Side-chain swaps in a minibinder against a hydrogenase expression/formation protein

The target is a hydrogenase expression/formation protein from Rhodocyclales: MTSPDALENALQRLAQRDGFQRLEASDLPAFAAAPGTAVLLLTDDPVRCPEAWDMVVVLPEALKAVPGLRPAVAAPEASRAIAAGFGITRYPALLVLRGEGAAPGHDYVGALEGMRDWQVLVQSLATLAAAPAGRRPGIGIPVLGAGPSSCH

The starting design is a helical minibinder of 68 residues: MTLEEEEMEMIFEAFDVFIELMRKGKITPDEALKIRKYLREKAKDNEDFIKIFYDEMIKLKYKYLGIN

The predicted pose of the binder on its target:
Amino acid sequence: MTSPDALENALQRLAQRDGFQRLEASDLPAFAAAPGTAVLLLTDDPVRCPEAWDMVVVLPEALKAVPGLRPAVAAPEASRAIAAGFGITRYPALLVLRGEGAAPGHDYVGALEGMRDWQVLVQSLATLAAAPAGRRPGIGIPVLGAGPSSCH
Amino acid sequence: MTLEEEEMEMIFEAFDVFIELMRKGKITPDEALKIRKYLREKAKDNEDFIKIFYDEMIKLKYKYLGIN
Repeated sequence: MTSPDALENALQRLAQRDGFQRLEASDLPAFAAAPGTAVLLLTDDPVRCPEAWDMVVVLPEALKAVPGLRPAVAAPEASRAIAAGFGITRYPALLVLRGEGAAPGHDYVGALEGMRDWQVLVQSLATLAAAPAGRRPGIGIPVLGAGPSSCH
Repeated sequence: MTLEEEEMEMIFEAFDVFIELMRKGKITPDEALKIRKYLREKAKDNEDFIKIFYDEMIKLKYKYLGIN
């Protein structure tokens, strides 16, 4: 038995300690359709993009400040697959969904791409938690180049 | 274990230090983000920036928790 993967250990701690659901890309439809408002953390390679993982450090605290969100996390590979369907190109990213009772493809509340200062993160989450769901961006249309990356 | 795996372990150990400091009330989430940003900026022009970041984290752990 090799040593546990540090990435796997971090994701396990979010799941076990902070109530995050671990998602593969195939889990997303059921996760989005469940009751309430979901927030999904999309991650990147921690070696090439350690800033993307600042969100892992502080997101559990932000969710205490903005209660009622169902949190989930995807490892980098699953995150890339999910991000493609929403036109997300910057990590870390928070994807906010509310799919209960929505038409297919109308579960998108919004996304926060890139790491933000603490106050902006909390304010953005609160805004997204109160916002209506709508049509997913870029479904069926390729998305090329978004604004500056916080992780490149 | 590869070099990249070693770097990943250092990154996640540093991550755990910040979580522990926040849980123990030694720093706020705002301070955690500012300290992490400062440490990355301090190390960004060095080929061993992850090691430098990790070493500074261990010093911070000593400063606030008194253990290593």

The site on the target combines nonpolar residues, including Ala6, Pro46, Val47, Trp53, Val57, Val58 and Trp118, with charged ones, including Arg13, Arg17, Asp54 and Glu61. The binder starts with its first two helices against this surface. Every structure and binding outcome here is computed, not measured. Each trial makes one swap in the incumbent, the best binder so far, and is compared with it.

Trial 1 makes Glu9→Leu in the binder's first helix, where the glutamate rests against target Ala6. Predicted binding is about the same as the incumbent's. The leucine only grazes target Met1 and Ala6, so it probably buries too little surface to matter. Glu9 stays.

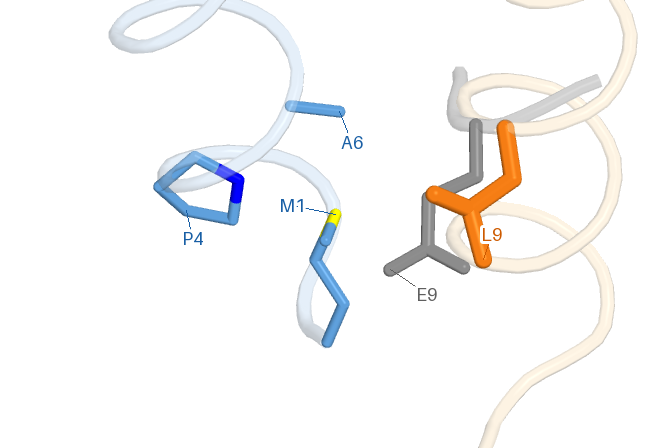
Glu9→Leu, with the old side chain in gray, the new one in orange, and target Met1, Pro4 and Ala6 in blue. These views use one predicted model apiece and draw its polar contacts as dashes; a bond that most other predictions lack is treated as absent in the text.

Trial 2 shortens the same neighbor of target Ala6 with Glu9→Ala. If you make this swap, predicted binding stays roughly where it is. Alanine just brushes target Ala6. With three quite different side chains performing alike, position 9 appears to contribute little, and the incumbent stands.

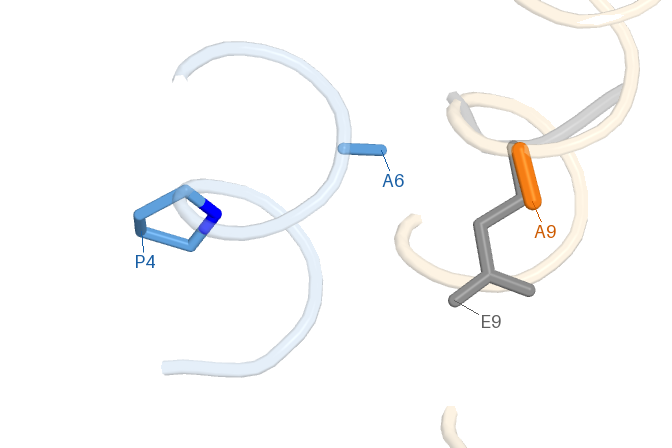
Glu9→Ala beside target Pro4 and Ala6.

Trial 3, Asp16→Tyr, replaces a first-helix aspartate that forms a salt bridge with target Arg13. The binder bearing it is predicted to engage the target about as tightly as the incumbent does. Tyrosine lies against that arginine, while binder Arg36 loses touch with target Val57. Ring packing may roughly repay the lost charge pair. Asp16 is retained.

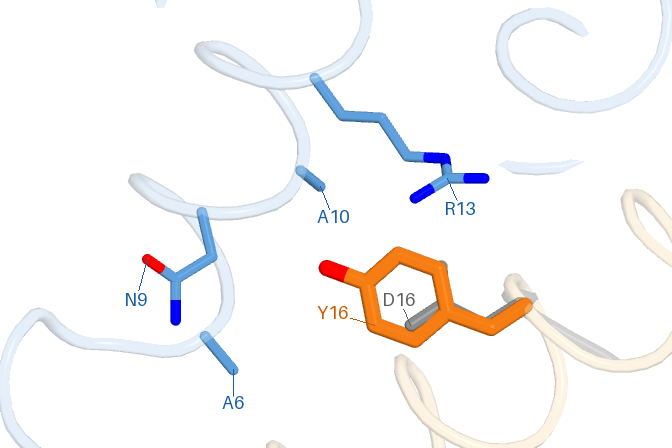
Asp16→Tyr with target Ala6, Asn9, Ala10 and Arg13.

Trial 4 makes Arg23→Asp farther along the first helix, where the arginine sits near target Arg17. If this swap were made, binding would be expected to improve. The aspartate forms a salt bridge with target Arg17, and turning repulsion into attraction apparently outweighs the nearness of another negative charge, target Glu61. This variant becomes the incumbent.

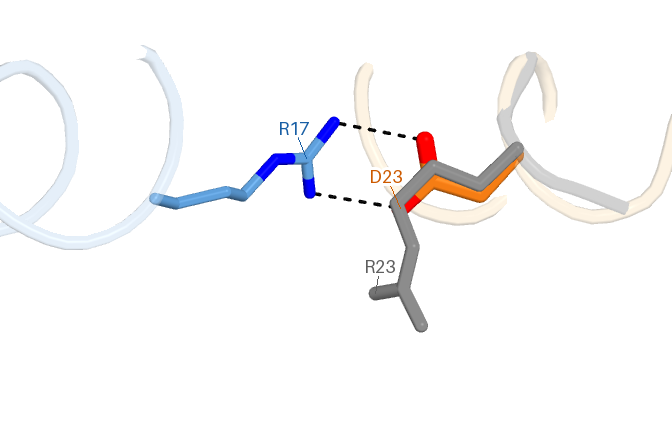
Arg23→Asp beside target Arg17.

Trial 5, Phe18→Trp, enlarges a first-helix ring that only skims target Val57. Modelled affinity after the swap stands about level with the incumbent's. Tryptophan reaches target Asp54 and Val57, and binder Ile19 also meets that valine. However, binder Ile11 leaves target Pro46, and binder Leu33 leaves target Asp54. The gains and losses may cancel, and Phe18 stays.

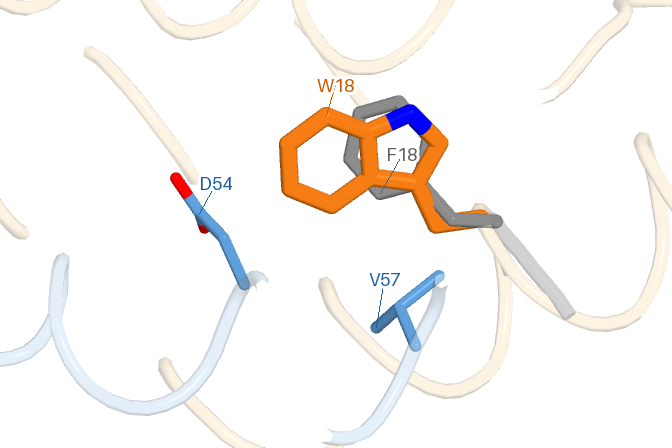
Phe18→Trp with target Asp54 and Val57.

Trial 6 moves to the binder's second helix with Arg36→Glu. The arginine lies against target Asp54 and forms a salt bridge with it. When the swap is applied, binding is predicted to weaken greatly. The model finds no reliable placement for the binder, so new contacts cannot be read. The likely cause is that an acid now faces an acid where opposite charges used to pair. Arg36 is kept.

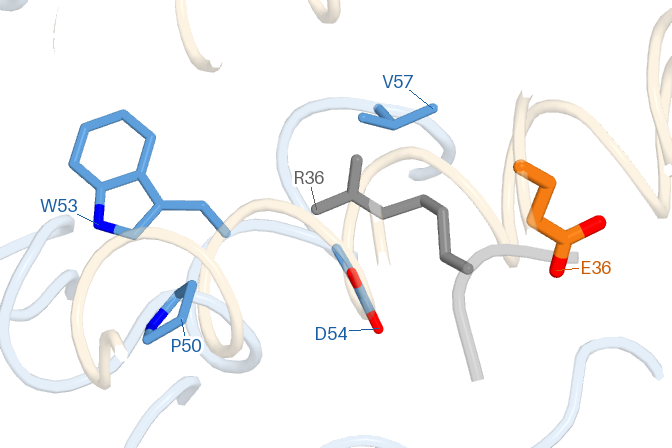
Arg36→Glu laid onto the earlier design's pose, with target Pro50, Trp53, Asp54 and Val57.

Trial 7, Pro29→Trp, changes a second-helix proline that nestles against target Val58, Glu61 and Trp118. The prediction is looser binding than the incumbent's. Tryptophan still touches the last two but loses Val58, and the binder shifts. Far from the swap, binder Glu5 and Met8 move from target Ser3 to Ala6, and Met8 also trades target Val47 for Trp53. The large ring seems to fit only by displacing the binder, and the swap is dropped.

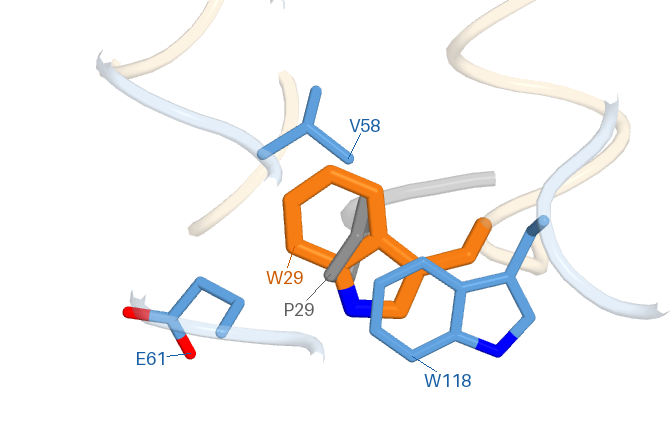
Pro29→Trp with target Val58, Glu61 and Trp118.

Trial 8 tries Pro29→Phe at the same spot against target Val58, Glu61 and Trp118. If you make this swap, predicted binding falls steeply, and no bound arrangement can be trusted. Crowding is again plausible, although size alone cannot explain why phenylalanine fares worse than the larger tryptophan. The proline stays.

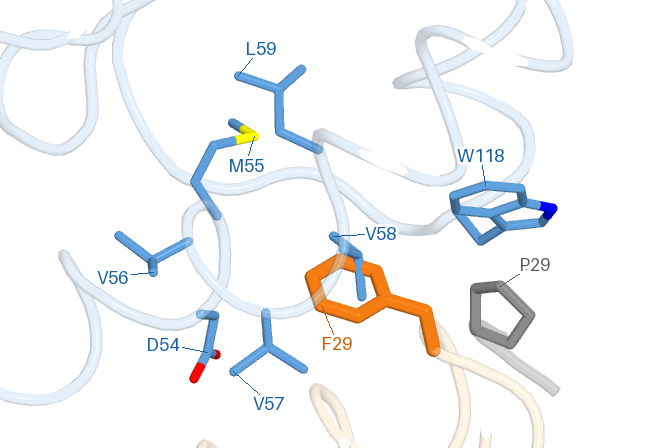
Pro29→Phe laid onto the earlier design's pose, with target Asp54 through Leu59 and Trp118.

Trial 9 makes Met22→Val in the first helix, where methionine leans on target Val57. The binder bearing it is predicted to hold the target less tightly than the incumbent does. Valine touches target Val57 and Glu61, and binder Phe18 replaces binder Phe15 against Val57. A short, branched side chain may fit less well than flexible methionine, and valine is also less suited to helices. Met22 remains.

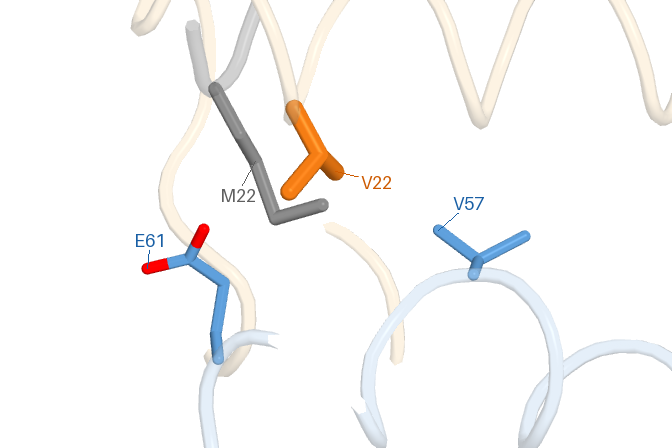
Met22→Val with target Val57 and Glu61.

Trial 10, Pro29→Arg, puts a long, positive side chain where proline meets target Val58, Glu61 and Trp118. If this swap were made, binding would be expected to suffer badly. The modelled placement is too uncertain to show any pairing with target Glu61. Aromatic and charged replacements both lose here, which suggests that the spot suits proline's compact, rigid shape. The incumbent is unchanged.

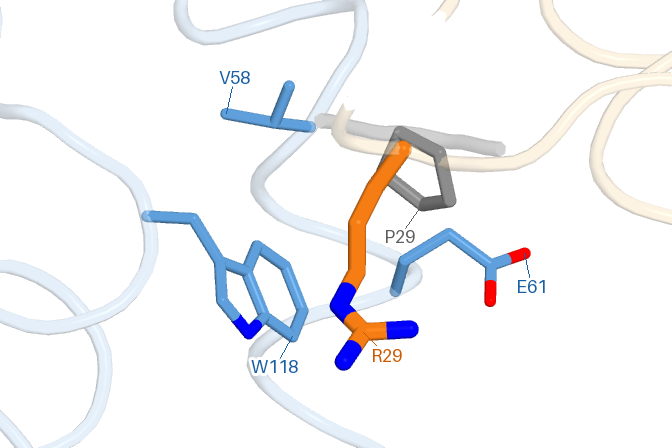
Pro29→Arg with target Val58, Glu61 and Trp118.

Trial 11 makes Met22→Tyr, again replacing the methionine on target Val57. Computed affinity after the swap stands far below the incumbent's. Tyrosine contacts target Val57 and hydrogen-bonds to target Glu61, and binder Phe18 gains target Asp54 and Val57. Meanwhile, binder Phe12 leaves target Ala10 and Trp53 for Ser3, which binder Glu5 no longer touches. The rigid ring may unseat the first helix, at a cost that a new hydrogen bond cannot cover. Methionine is kept.

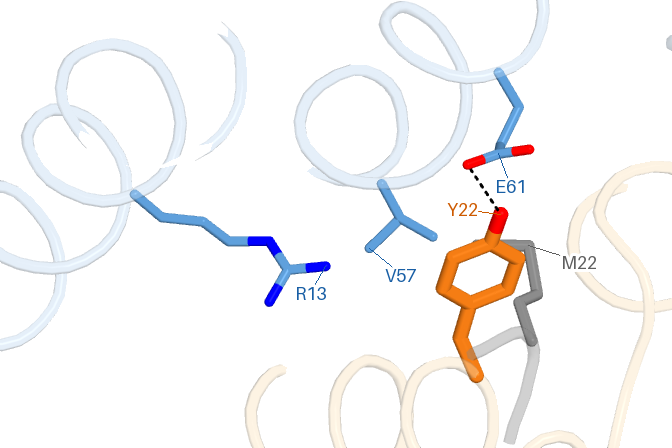
Met22→Tyr with target Arg13, Val57 and Glu61.

Trial 12, Asp23→Trp, replaces the aspartate that pairs with target Arg17 and lies near target Glu61. When it is applied, binding is predicted to weaken. Tryptophan rests against the arginine, and binder Phe18 picks up target Val57, but the salt bridge is gone. Together with the result for arginine at this position, that points to negative charge as the useful feature. Asp23 stays.

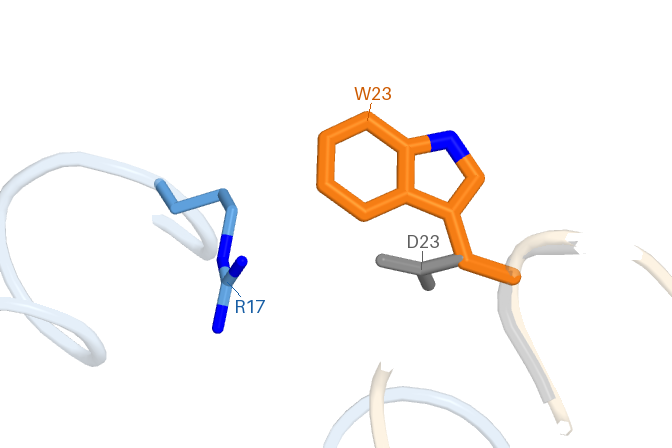
Asp23→Trp beside target Arg17.

Trial 13 makes Phe15→Asn in the first helix, where the ring lies against target Trp53 and Val57. The prediction is much tighter binding than the incumbent's. Asparagine still touches Val57 and hydrogen-bonds to the backbone of Trp53. Binder Glu4 and Glu7 now reach target Val47, and binder Ile11 reaches target Pro50, though binder Leu33 loses target Asp54. The smaller side chain probably lets the helix settle closer while satisfying a backbone polar group. The variant, carrying Asn15 and Asp23, becomes the incumbent.

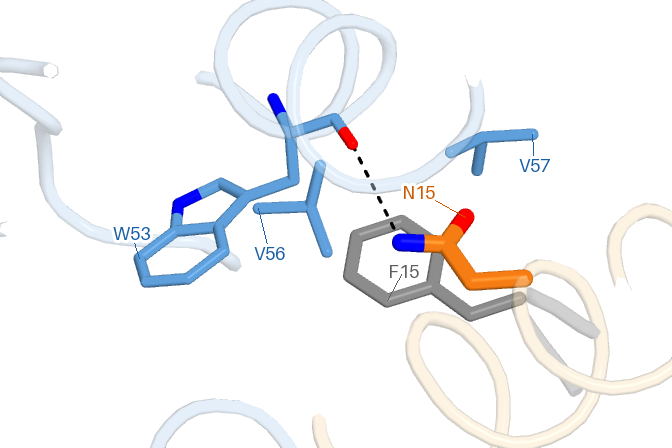
Phe15→Asn with target Trp53, Val56 and Val57.

Trial 14, Ile11→Leu, alters a first-helix residue that sits on target Pro46, Val47 and Pro50. If you make this swap, predicted binding hardly moves. Leucine keeps both prolines and gives up the valine, suggesting that this patch tolerates either branching pattern. Ile11 is retained.

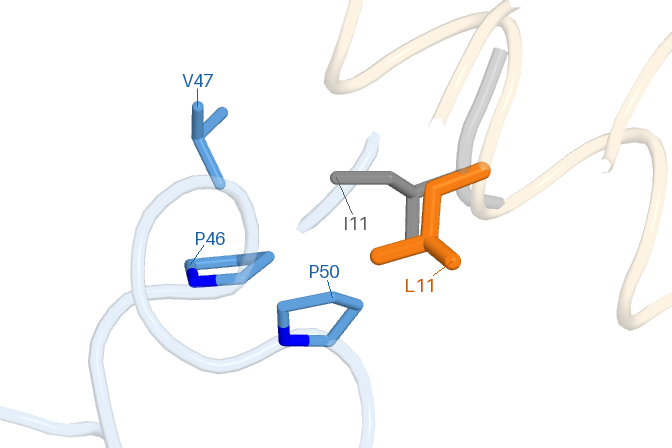
Ile11→Leu with target Pro46, Val47 and Pro50.

Trial 15 makes Phe53→Leu in the binder's third helix, where the phenylalanine has no lasting contact with the target. The binder bearing it is predicted to engage the target more tightly than the incumbent does. Leucine makes no consistent contact either, but binder Asn46 now hydrogen-bonds to the backbone of target Arg48 and touches target Pro50, which binder Ile11 releases. The effect looks indirect, perhaps a repacking within the binder that brings the third helix toward the target. The swap is carried forward.

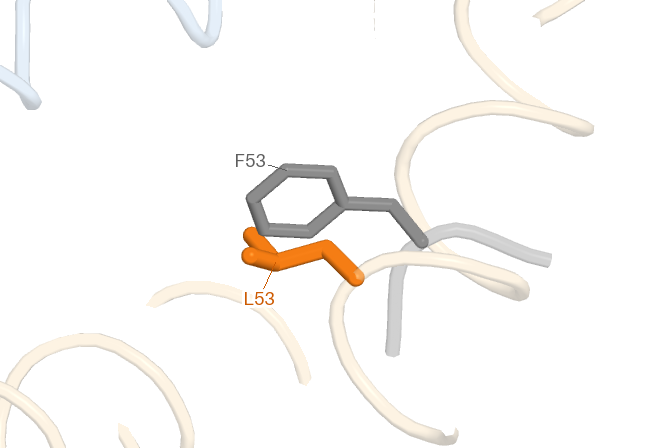
Phe53→Leu in the binder, with no target residue near enough to be drawn.

Trial 16, Glu4→Met, changes a residue early in the first helix that only brushes target Val47. If this swap were made, binding would be expected to stay about the same. Methionine makes fuller contact with the valine, but this spot may be too exposed for that to count. Glu4 stays.

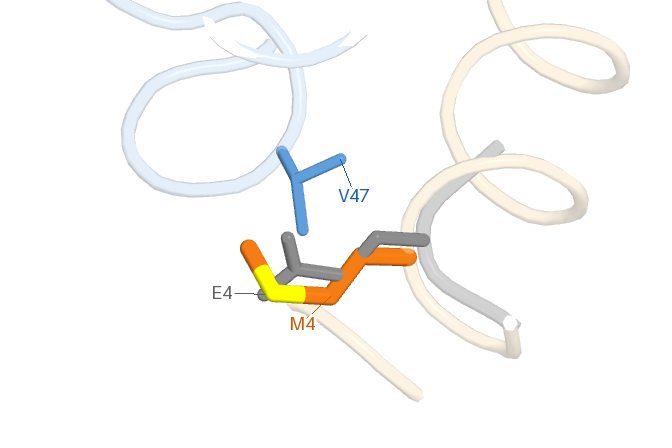
Glu4→Met beside target Val47.

The best design overall combines Arg23→Asp, Phe15→Asn and Phe53→Leu, and is predicted to bind far more tightly than the start: MTLEEEEMEMIFEANDVFIELMDKGKITPDEALKIRKYLREKAKDNEDFIKILYDEMIKLKYKYLGIN

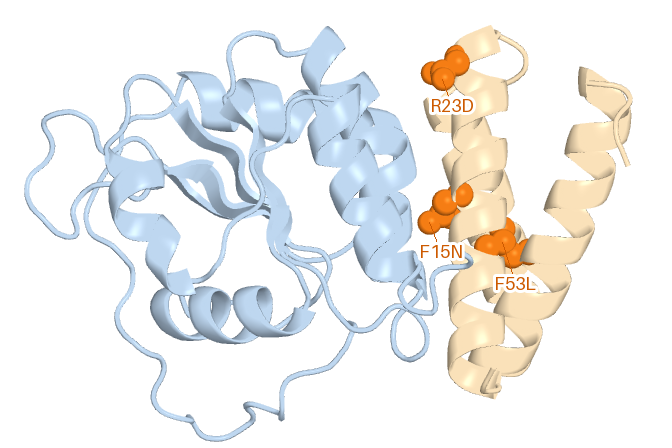
The final complex, with the target in pale blue, the binder in pale orange, and side chains that differ from the start as orange spheres.

Against this target, the predictions favor a binder that covers the nonpolar patches and matches the charges around them. In the final, confidently modelled interface, binder Met8 and Ile11 cover target Pro46 and Val47, while binder Phe12 sits among target Ala6, Leu7, Ala10, Pro46 and Trp53. Binder Ile19 and Met22 cover target Val57, and binder Pro29 and Leu33 meet target Val58 and Trp118. The binder's Asp16 and Asp23 pair with target Arg13 and Arg17, its Arg36 and Arg40 with target Asp54, and its Lys37 with target Asp117. Of these pairings, the trials best support an acid at 23 and arginine at 36, while tyrosine serves about as well as aspartate at 16.

The predictions also favor modest side chains at several binder positions: compact proline at 29, flexible methionine at 22, and small, polar asparagine at 15, although the final model shows that asparagine only resting on target Val57. Leucine at 53 appears to help binder Asn46 reach the target's loop backbone. Extra nonpolar surface at binder positions 4, 9 and 18 brings no clear predicted gain. The choices to avoid are like charges facing target Arg17 or Asp54, bulky residues at binder position 29, valine or tyrosine at 22, tryptophan at 23, and phenylalanine at 15.